# Mutational analysis of a minibinder against a Dellaglioa IrrE N-terminal-like domain-containing protein

The target was the IrrE N-terminal-like domain-containing protein from Dellaglioa.

Target sequence: MSMYLEIKDTLLSIAAKNNITVIENEMLTADNPDIAVINNRGILMNVNASTDVSYLYRMAHELSHILYGDSDSQTAYQFSPYSRKKEEINAHRNAIKLLMSIQMPTNPNTFMEYYNVPEWLLSDVEREFKKQLD

Starting binder sequence: MSEDDEEEEEIEELREDREYVEEEIATAEAMKPNIEKSGGSASAETKERSLRLVEAALKTLYELLPAIEKALREAEERRRRR

Here is the predicted structure of the unmutated complex.
Amino acid sequence: MSMYLEIKDTLLSIAAKNNITVIENEMLTADNPDIAVINNRGILMNVNASTDVSYLYRMAHELSHILYGDSDSQTAYQFSPYSRKKEEINAHRNAIKLLMSIQMPTNPNTFMEYYNVPEWLLSDVEREFKKQLD
Amino acid sequence: MSEDDEEEEEIEELREDREYVEEEIATAEAMKPNIEKSGGSASAETKERSLRLVEAALKTLYELLPAIEKALREAEERRRRR
């Protein structure tokens, strides 16, 4: 089984163990987003998305909204007005952490290249890499 | 930062939140016909489940919008009274 499929199966297994529904949709147009619906514990992945960011990274990011989101202030509101930007940053950081826990990269640049992570997250990837070596 | 600067920042953040929610509503509403009109080999189950999730997201967004508008009215009223 390819590394891609092993990581994908692991993400889907994590979702199932945590009662998260994952729908991989082939009907959306390229400009439609992936979405996470925290109250329904479901994510909708756009198979047709035109982004360069890898499908696996996008899945980990959406899962992180549900797995690691603040349940006290954000459970009913995926799009809380006061924490929207913090929630997105936290979801990225948790996605990086989750993917490294599934398969530790050789170095931060290998992670960035494999998942096509946006460059502005490089410092977050470097920080998490160091943290997981401890 | 002065009290006036903090009030203006709060109002601007609420306006940005309102705009964001309005954009998310428009995006989610546009996703529904894309899912509904798709044909071919896509399963009816995937279509139905996708529509339910999009509708659930829209329910949350439509509930959030009046809450943001109320908060914005109250913030603007507080500033006017000063």
């Amino acid at each position: 089984m390819s590394m891609y499929l092993e990581i994908k199966d692991t993400l889907l297994s994590i979702a199932a163990k945590n009662n998260i529904t994952v729908i991989e949709n082939e009907m959306l147009t390229a400009d439609n987003p992936d979405i996470a619906v925290i109250n329904n514990r479901g994510i909708l992945m756009n198979v047709n998305a035109s982004t360069d960011v890898s499908y696996l990274y996008r899945m980990a990011h959406e899962l992180s909204h549900i797995l690691y989101g603040d349940s006290d202030s954000q459970t009913a509101y995926q799009f809380s007005p006061y924490s929207r930007k913090k929630e997105e940053i936290n979801a990225h950081r948790n996605a990086i952490k989750l993917l490294m826990s599934i398969q530790m990269p050789t170095n931060p640049n290998t992670f960035m290249e494999y998942y096509n992570v946006p460059e502005w997250l490089l410092s977050d990837v470097e920080r998490e890499f160091k943290k997981q070596l401890d | 930062m002065s009290e006036d600067d903090e009030e203006e920042e709060e109002i601007e953040e609420l306006r940005e939140d309102r705009e964001y929610v309005e954009e998310e509503i428009a995006t989610a509403e546009a996703m529904k016909p894309n899912i509904e009109k798709s044909g071919g080999s896509a399963s009816a189950e995937t279509k139905e489940r996708s529509l339910r999730l999009v509708e659930a997201a829209l329910k949350t967004l439509y509930e959030l919008l009046p809450a943001i508008e109320k908060a914005l009215r109250e913030a603007e009223e507080r500033r006017r009274r000063r």

All structures and outcomes below were predicted computationally, not measured, and real binding may differ.

## 1. Binder positions 27, 47, 53 and 64

The first variant placed tyrosine at the binder's Thr27 and Leu64, serine at Lys47 and valine at Leu53. On the target, the threonine had touched Pro33 and the lysine Met27. Binder Leu53 had covered target Ile23, Val37, Gly42 and Ile43, and binder Leu64 target Tyr77 and Phe79.

It ranked worse than the starting design, which remained the incumbent. Positions 27 and 47 disengaged, Val53 retained only target Gly42, and Tyr64 only target Phe79. Reduced packing was the likely cause, though no mutation was isolated.

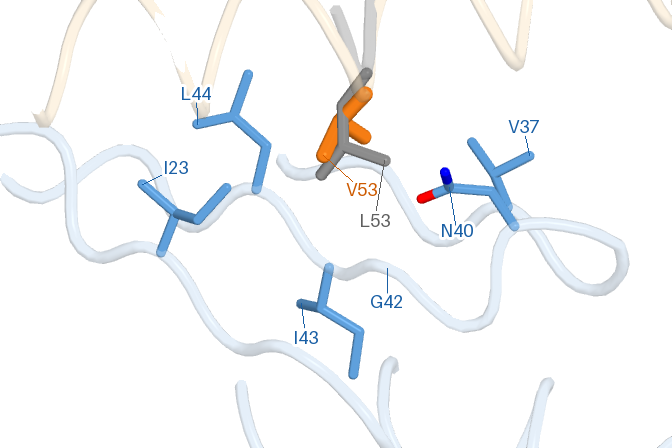
Valine (orange) in place of Leu53 (gray), with target residues including Ile23, Val37 and Gly42 in blue. Dashes in these pictures mark polar contacts in a single prediction; some don't hold up in repeat predictions, and the text doesn't count them.

## 2. Binder position 50

Isoleucine was introduced in place of Ser50, which had hydrogen-bonded to target Asn25 and touched target Leu44. The variant scored far below the incumbent and could not be placed reliably on the target. The site probably needed a small polar group, which a branched hydrocarbon cannot supply.

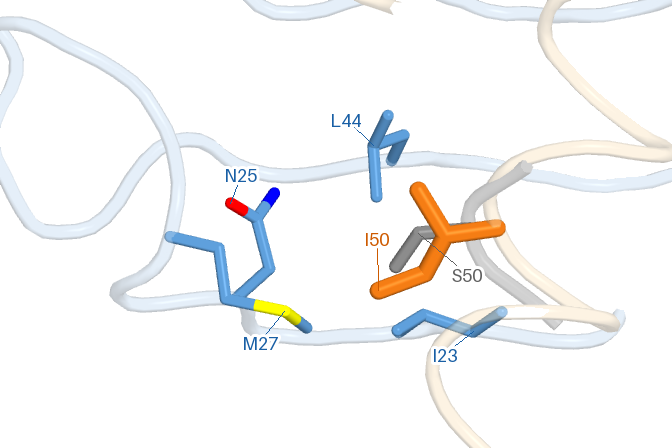
Isoleucine in place of Ser50, with target Ile23, Asn25, Met27 and Leu44.

## 3. Binder position 42

This variant had proline in place of Ala42, a loop residue resting against target Met27. The mutation was predicted to weaken binding. Proline made no stable contact, perhaps because its ring restricted the loop's shape.

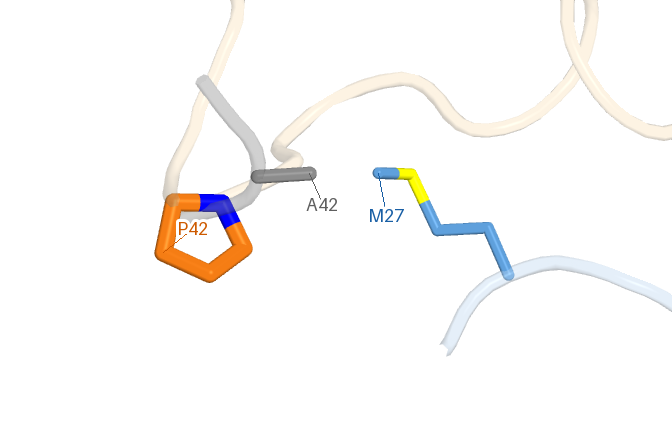
Proline in place of Ala42, with target Met27.

## 4. Binder position 34

Glutamine was tested in place of Asn34, a first-helix residue hydrogen-bonded to target Thr29 and Asn32. The variant outperformed the incumbent in silico and replaced it. Gln34 kept those bonds, added another to the backbone of target Thr29 and reached target Leu28. Its extra methylene probably extended the same amide chemistry further into this loop.

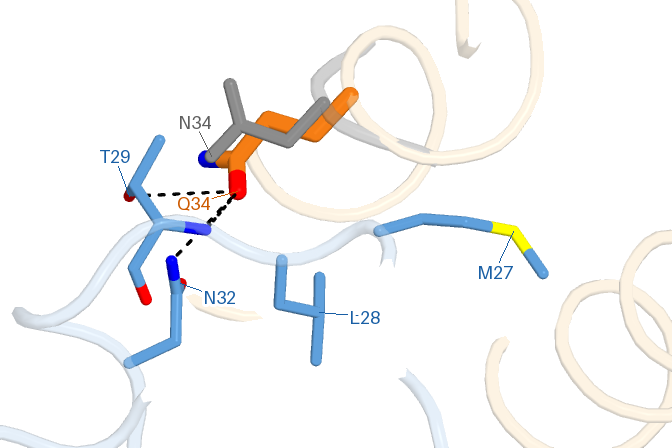
Glutamine in place of Asn34, with target Leu28, Thr29 and Asn32.

## 5. Binder positions 28, 49 and 57

The mutations were tyrosine in place of Ala28, which had no stable partner; alanine in place of Arg49, which touched target Ile23; and glycine in place of Ala57, which grazed target Ile35 and Val37.

The variant ranked better, and all three were carried forward. Tyr28 and binder Met31 both gained contact with target Ile35, while Ala49 kept target Ile23 and Gly57 stayed marginal. Better coverage of the hydrophobic target Ile35 was a plausible explanation, untested separately.

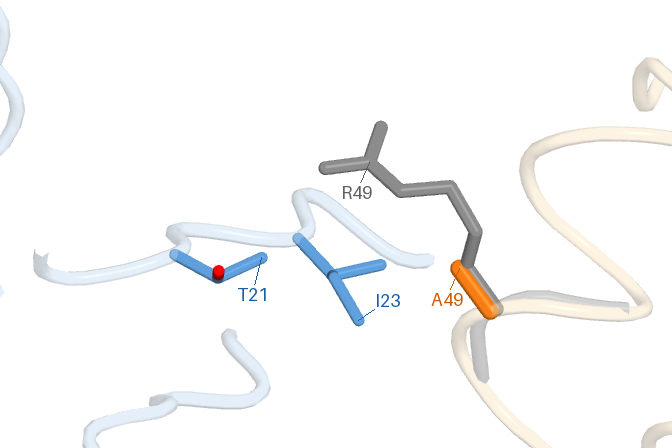
Alanine in place of Arg49, with target Thr21 and Ile23.

## 6. Binder positions 20, 34 and 53

Phenylalanine was put in place of both Tyr20, which lay against target Arg84, and Leu53, which covered the patch around target Val37. Histidine stood in place of Gln34, the partner of target Leu28, Thr29 and Asn32.

This combination was predicted to bind far more weakly. Phe20 kept its contact, but His34 only touched target Thr29, without hydrogen bonds. Phe53 spread to target Thr21 and Asn40 and left target Leu44. Lost polar bonds and an oversized ring may both have contributed.

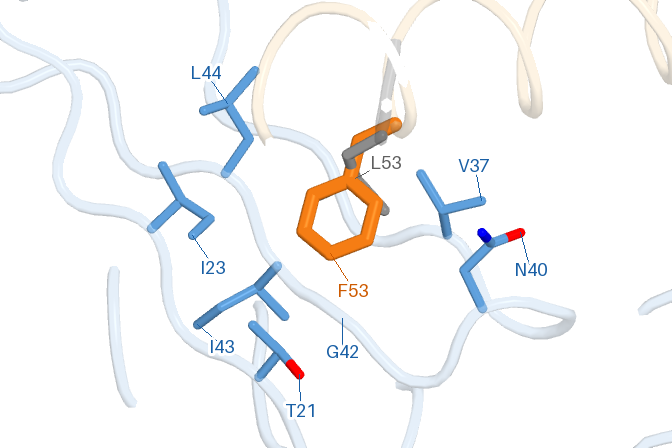
Phenylalanine in place of Leu53, with target Thr21, Ile23, Val37 and Asn40.

## 7. Binder positions 6, 20, 35 and 77

The variant carried arginine in place of Glu6, aspartate in place of Tyr20, threonine in place of Ile35 and alanine in place of Glu77. Neither glutamate had a stable partner; the tyrosine touched target Arg84, and the isoleucine target Met27 and Leu28.

It ranked about level with the incumbent, which was retained. Thr35 kept only target Met27 and Asp20 grazed target Arg84. New contacts with target Tyr77 may have offset the losses.

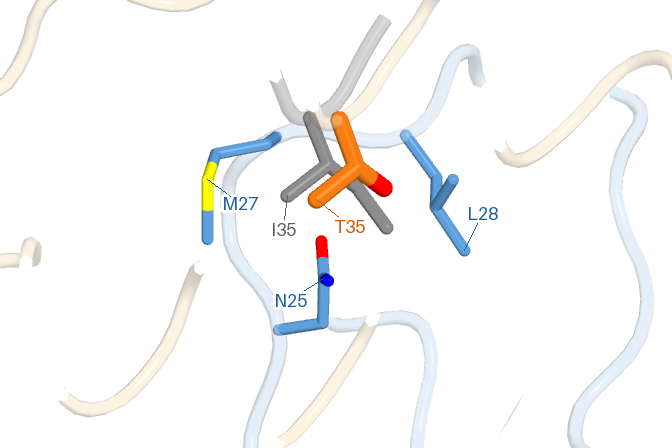
Threonine in place of binder Ile35, with target Asn25, Met27 and Leu28.

## 8. Binder positions 13, 31, 49 and 50

Arginine in place of Glu13 accompanied leucine in place of Met31, glutamate in place of Ala49 and alanine in place of Ser50. Their respective target partners had been Pro81; Leu28, Asn32, Pro33 and Ile35; Ile23; and Asn25.

The variant ranked far worse, and no reliable binding mode emerged. Removal of the Ser50 hydroxyl was a reasonable suspect, but could not be separated from the other mutations.

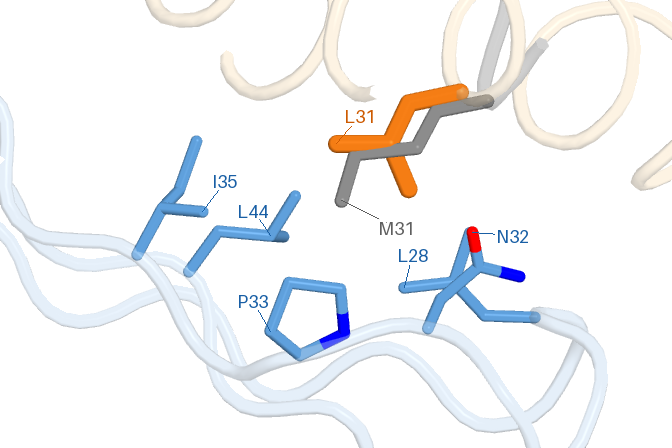
Leucine in place of Met31, with target Leu28, Asn32, Pro33 and Ile35.

## 9. Binder positions 16, 28, 35 and 50

The binder received tryptophan in place of Glu16, valine in place of Tyr28, leucine in place of Ile35 and phenylalanine in place of Ser50. On the target, these had respectively contacted Pro81; Ile35; Met27 and Leu28; and Asn25.

It underperformed by a wide margin in silico. Trp16 met target Arg84, Val28 disengaged and Leu35 kept only target Met27. Phe50 touched target Asn25, Met27, Leu28 and Leu44 without the hydrogen bond, suggesting that added bulk was no substitute for a polar fit.

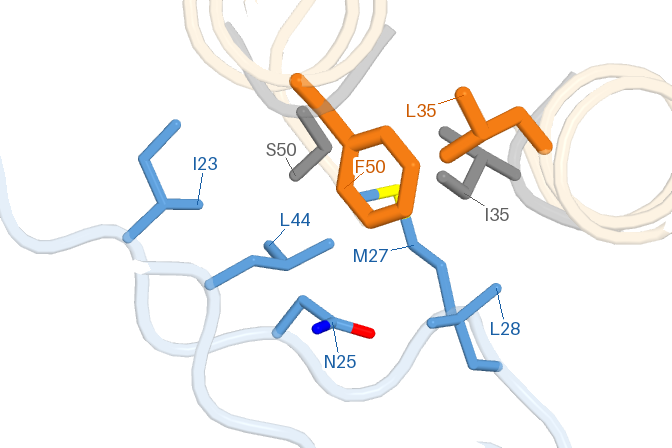
Phenylalanine in place of Ser50 and leucine in place of binder Ile35, with target Asn25, Met27 and Leu28.

## 10. Binder positions 20, 28, 34 and 47

This variant combined aspartate in place of Tyr20, tryptophan in place of Tyr28, glutamate in place of Gln34 and arginine in place of Lys47. The corresponding target partners had been Arg84; Ile35; Leu28, Thr29 and Asn32; and Met27.

Predicted binding was essentially unchanged, and nothing was adopted. Asp20 paired with target Lys85, Trp28 extended to target Val37 and Ala76 through Gln78, Glu34 preserved the hydrogen bonds, and Arg47 kept its partner. Losses along target Phe79 to Pro81 possibly cancelled the gains.

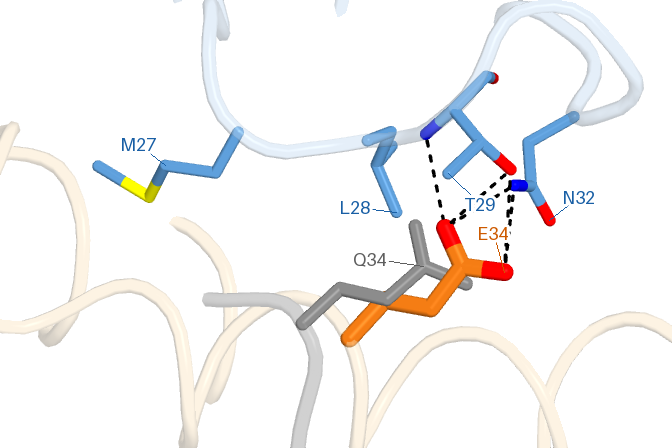
Glutamate in place of Gln34, with target Leu28, Thr29 and Asn32.

## 11. Binder positions 16, 20, 64 and 68

Alanine was introduced in place of Glu16, Tyr20 and Leu64, and tyrosine in place of Ile68. These had touched target Pro81, Arg84, Gln78 and Phe79, respectively.

The variant scored alongside the incumbent without displacing it. Ala16 and Ala20 disengaged, Ala64 met target Phe79, and Tyr68 reached target Ser80, Pro81 and Arg84. Salt bridges to target Arg84 and Lys85 also appeared, suggesting that this region accepted alternative arrangements.

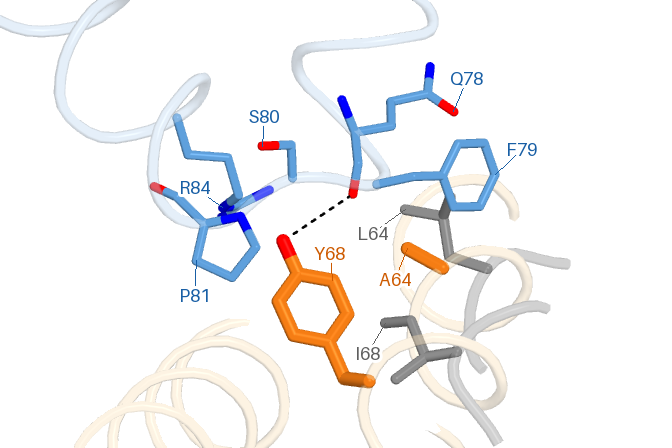
Tyrosine in place of Ile68 and alanine in place of Leu64, with target Phe79, Pro81 and Arg84.

## 12. Binder positions 16, 47, 67 and 68

The mutations were serine in place of Glu16, proline in place of Lys47, leucine in place of Ala67 and valine in place of Ile68. The first had touched target Pro81, the second target Met27, and the others target Phe79.

Together they were predicted to weaken binding. Ser16 made only glancing contacts, and positions 67 and 68 disengaged. Pro47 retained target Met27, but binder Ile35 and Ala42 lost it, possibly because proline distorted the second helix.

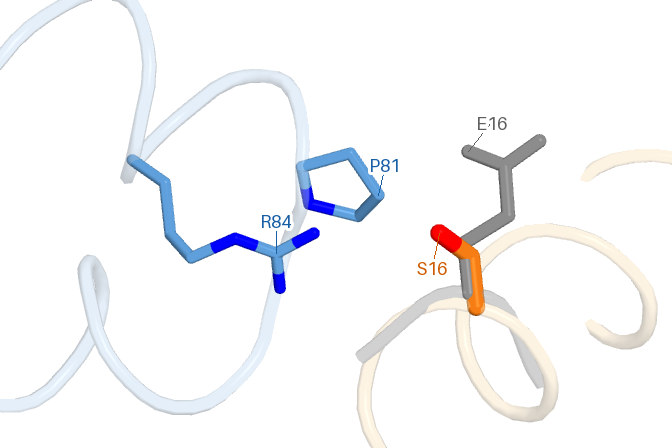
Serine in place of Glu16, with target Pro81 and Arg84.

## 13. Binder positions 21, 54, 60 and 68

Threonine in place of Val21 was combined with isoleucine in place of Val54, aspartate in place of Thr60 and valine in place of Ile68. Position 21 had lacked a stable partner, 54 had grazed target Ile35 and Leu44, 60 had grazed target Asn39, and 68 had touched target Phe79.

Predicted to bind more tightly, this variant became the incumbent. Thr21 hydrogen-bonded to target Arg84 and Asp60 to target Asn39; Ile54 met target Leu44, and Val68 target Tyr77. Binder Tyr20 and Glu24 also gained polar bonds. The added polar pairing probably helped, although credit could not be divided.

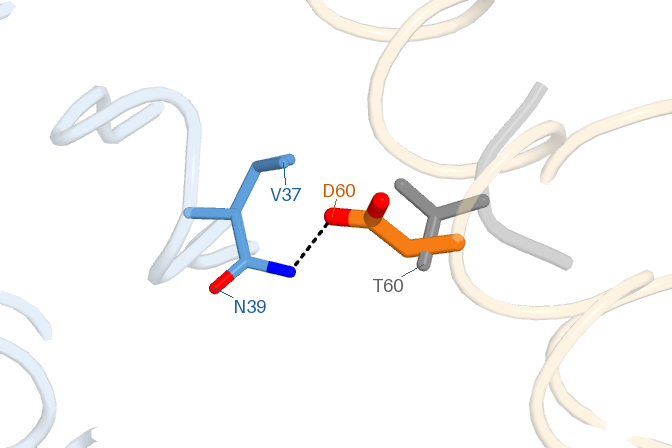
Aspartate in place of Thr60, with target Val37 and Asn39.

## 14. Binder positions 46, 47 and 64

Lysine in place of Thr46 and arginine in place of Lys47 altered residues touching target Met27. Phenylalanine went in place of Leu64, which touched target Tyr77 and Arg84.

The ranking hardly moved, and the incumbent stayed. Lys46 added target Ile23, the backbone of target Glu24 and a salt bridge with target Glu26. Arg47 kept its partner, while Phe64 retained only target Arg84. Gains and losses apparently balanced.

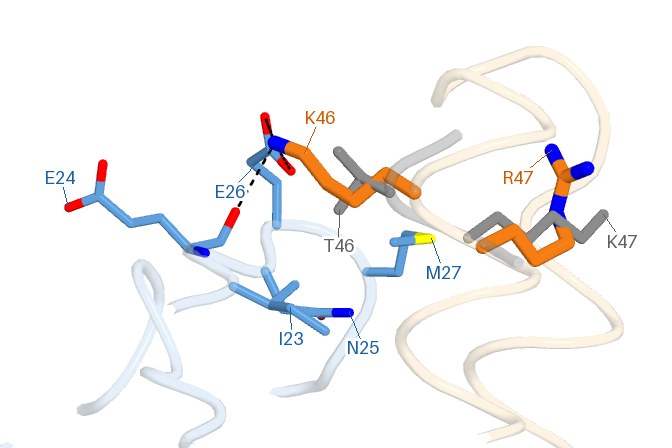
Lysine in place of Thr46 and arginine in place of Lys47, with target Ile23 through Met27.

## 15. Binder position 24

Aspartate was tested in place of binder Glu24, which formed a salt bridge with target Arg84. It scored about the same and was not retained. The bridge survived, suggesting that either acidic side chain could reach.

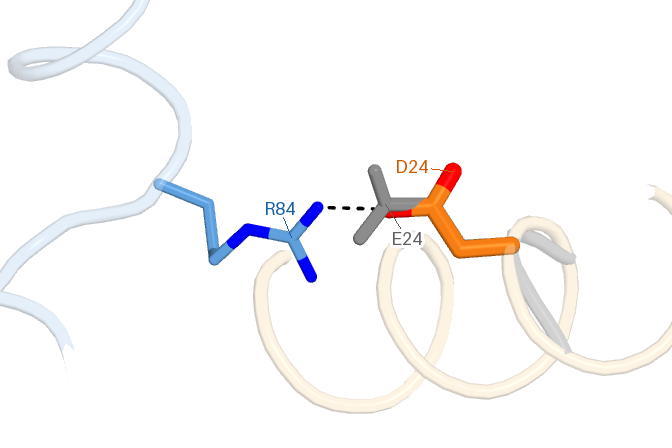
Aspartate in place of binder Glu24, with target Arg84.

## 16. Binder position 46

Lysine in place of Thr46, a neighbour of target Met27, was examined alone. It merely matched the incumbent in silico. Lys46 kept that contact and again engaged target Ile23, Glu24 and Glu26, while binder Ala49 lost target Ile23. The new polar bonds may have gained little over interactions with water.

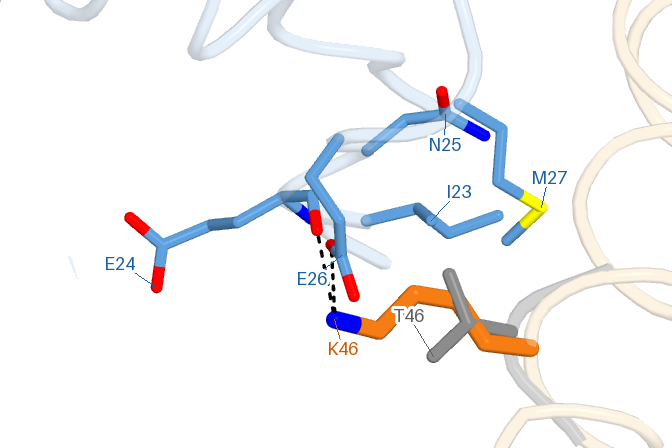
Lysine in place of Thr46, with target Ile23, Glu24, Glu26 and Met27.

## 17. Binder positions 20, 38, 50 and 54

The variant had proline in place of Tyr20, alanine in place of Ser38, aspartate in place of Ser50 and leucine in place of Ile54. Their respective target partners had been Arg84 and Glu88; Met27; Asn25; and Leu44.

It scored below the incumbent. Ala38 kept its contact and Asp50 its hydrogen bond, but Pro20 and Leu54 only skimmed the target, and binder Thr46 and Lys47 left target Met27. Helix disruption by proline and looser packing were possible causes.

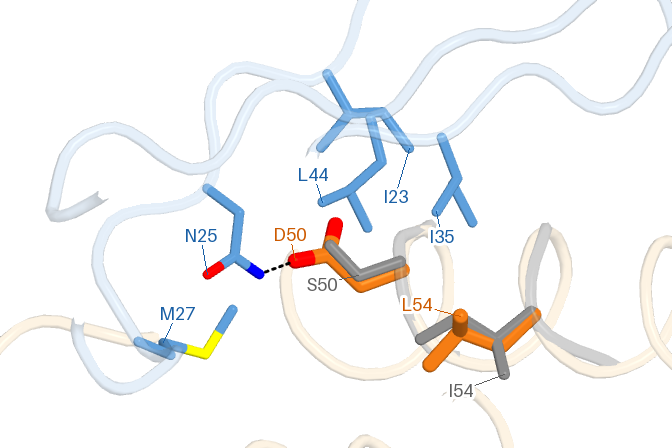
Aspartate in place of Ser50 and leucine in place of Ile54, with target Asn25, Ile35 and Leu44.

## 18. Binder position 41

Asparagine was put in place of Ser41, a loop residue without a stable target contact. Predicted binding stayed about the same, leaving the incumbent in place. Asn41 likewise found no partner, consistent with a position outside the interface.

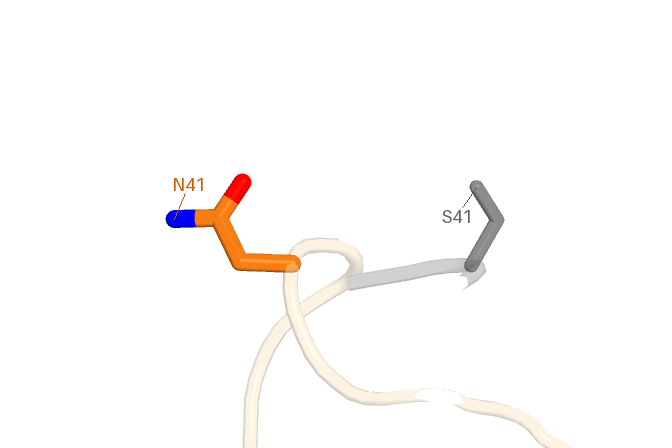
Asparagine in place of Ser41, with the old binder overlaid on the new pose and no target residue near enough to draw.

## 19. Binder position 20

Aspartate was tested alone in place of Tyr20, which touched target Arg84 and hydrogen-bonded to target Glu88. The variant ranked level with the incumbent and was not adopted. Asp20 only brushed target Arg84, implying that the tyrosine's contacts were dispensable.

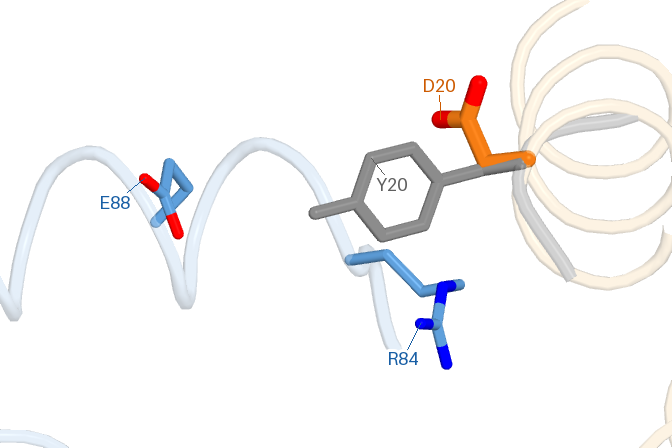
Aspartate in place of Tyr20, with target Arg84 and Glu88.

## Final design and predicted preferences

Variant 13 was the best overall and ranked far better than the start. It carried Gln34 from variant 4; Tyr28, Ala49 and Gly57 from variant 5; and its own Thr21, Ile54, Asp60 and Val68.

Final binder sequence: MSEDDEEEEEIEELREDREYTEEEIATYEAMKPQIEKSGGSASAETKEASLRLIEAGLKDLYELLPAVEKALREAEERRRRR

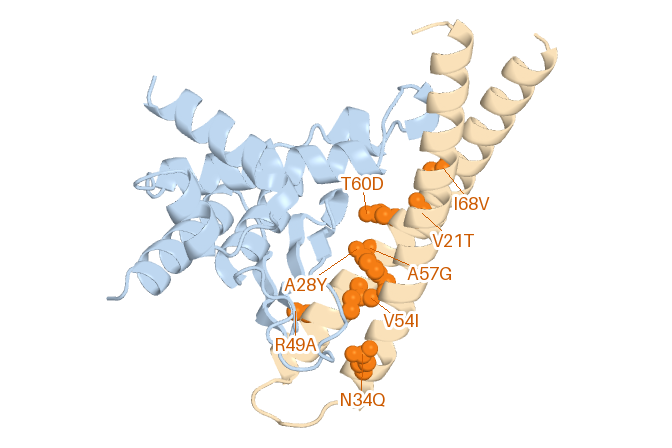
The final complex, with the target pale blue, the binder pale orange and side chains differing from the start as orange spheres.

The predictions favored hydrophobic coverage by both binder helices: Tyr28, Met31 and Ile35 over the surface formed by target Met27, Leu28, Pro33 and Ile35, and binder Leu53 and Ile54 over the target's Ile23, Val37 and Leu44 patch. They also favored a small hydroxyl at binder position 50 facing target Asn25, and a long hydrogen-bonding side chain at 34 facing target Thr29 and Asn32, both supported by single mutations. Asp60 opposite target Asn39 and Thr21 opposite target Arg84 were favored as part of a group, and either acid served at 24.

Binder positions 20, 41 and 46 tolerated the single mutations tried, and extra contacts did not reliably improve predicted binding. The predictions disfavored nonpolar residues at 50 and proline at 42. Prolines at 20 or 47, histidine at 34, and valine or phenylalanine at 53 also looked best avoided, although that evidence came only from combined mutations.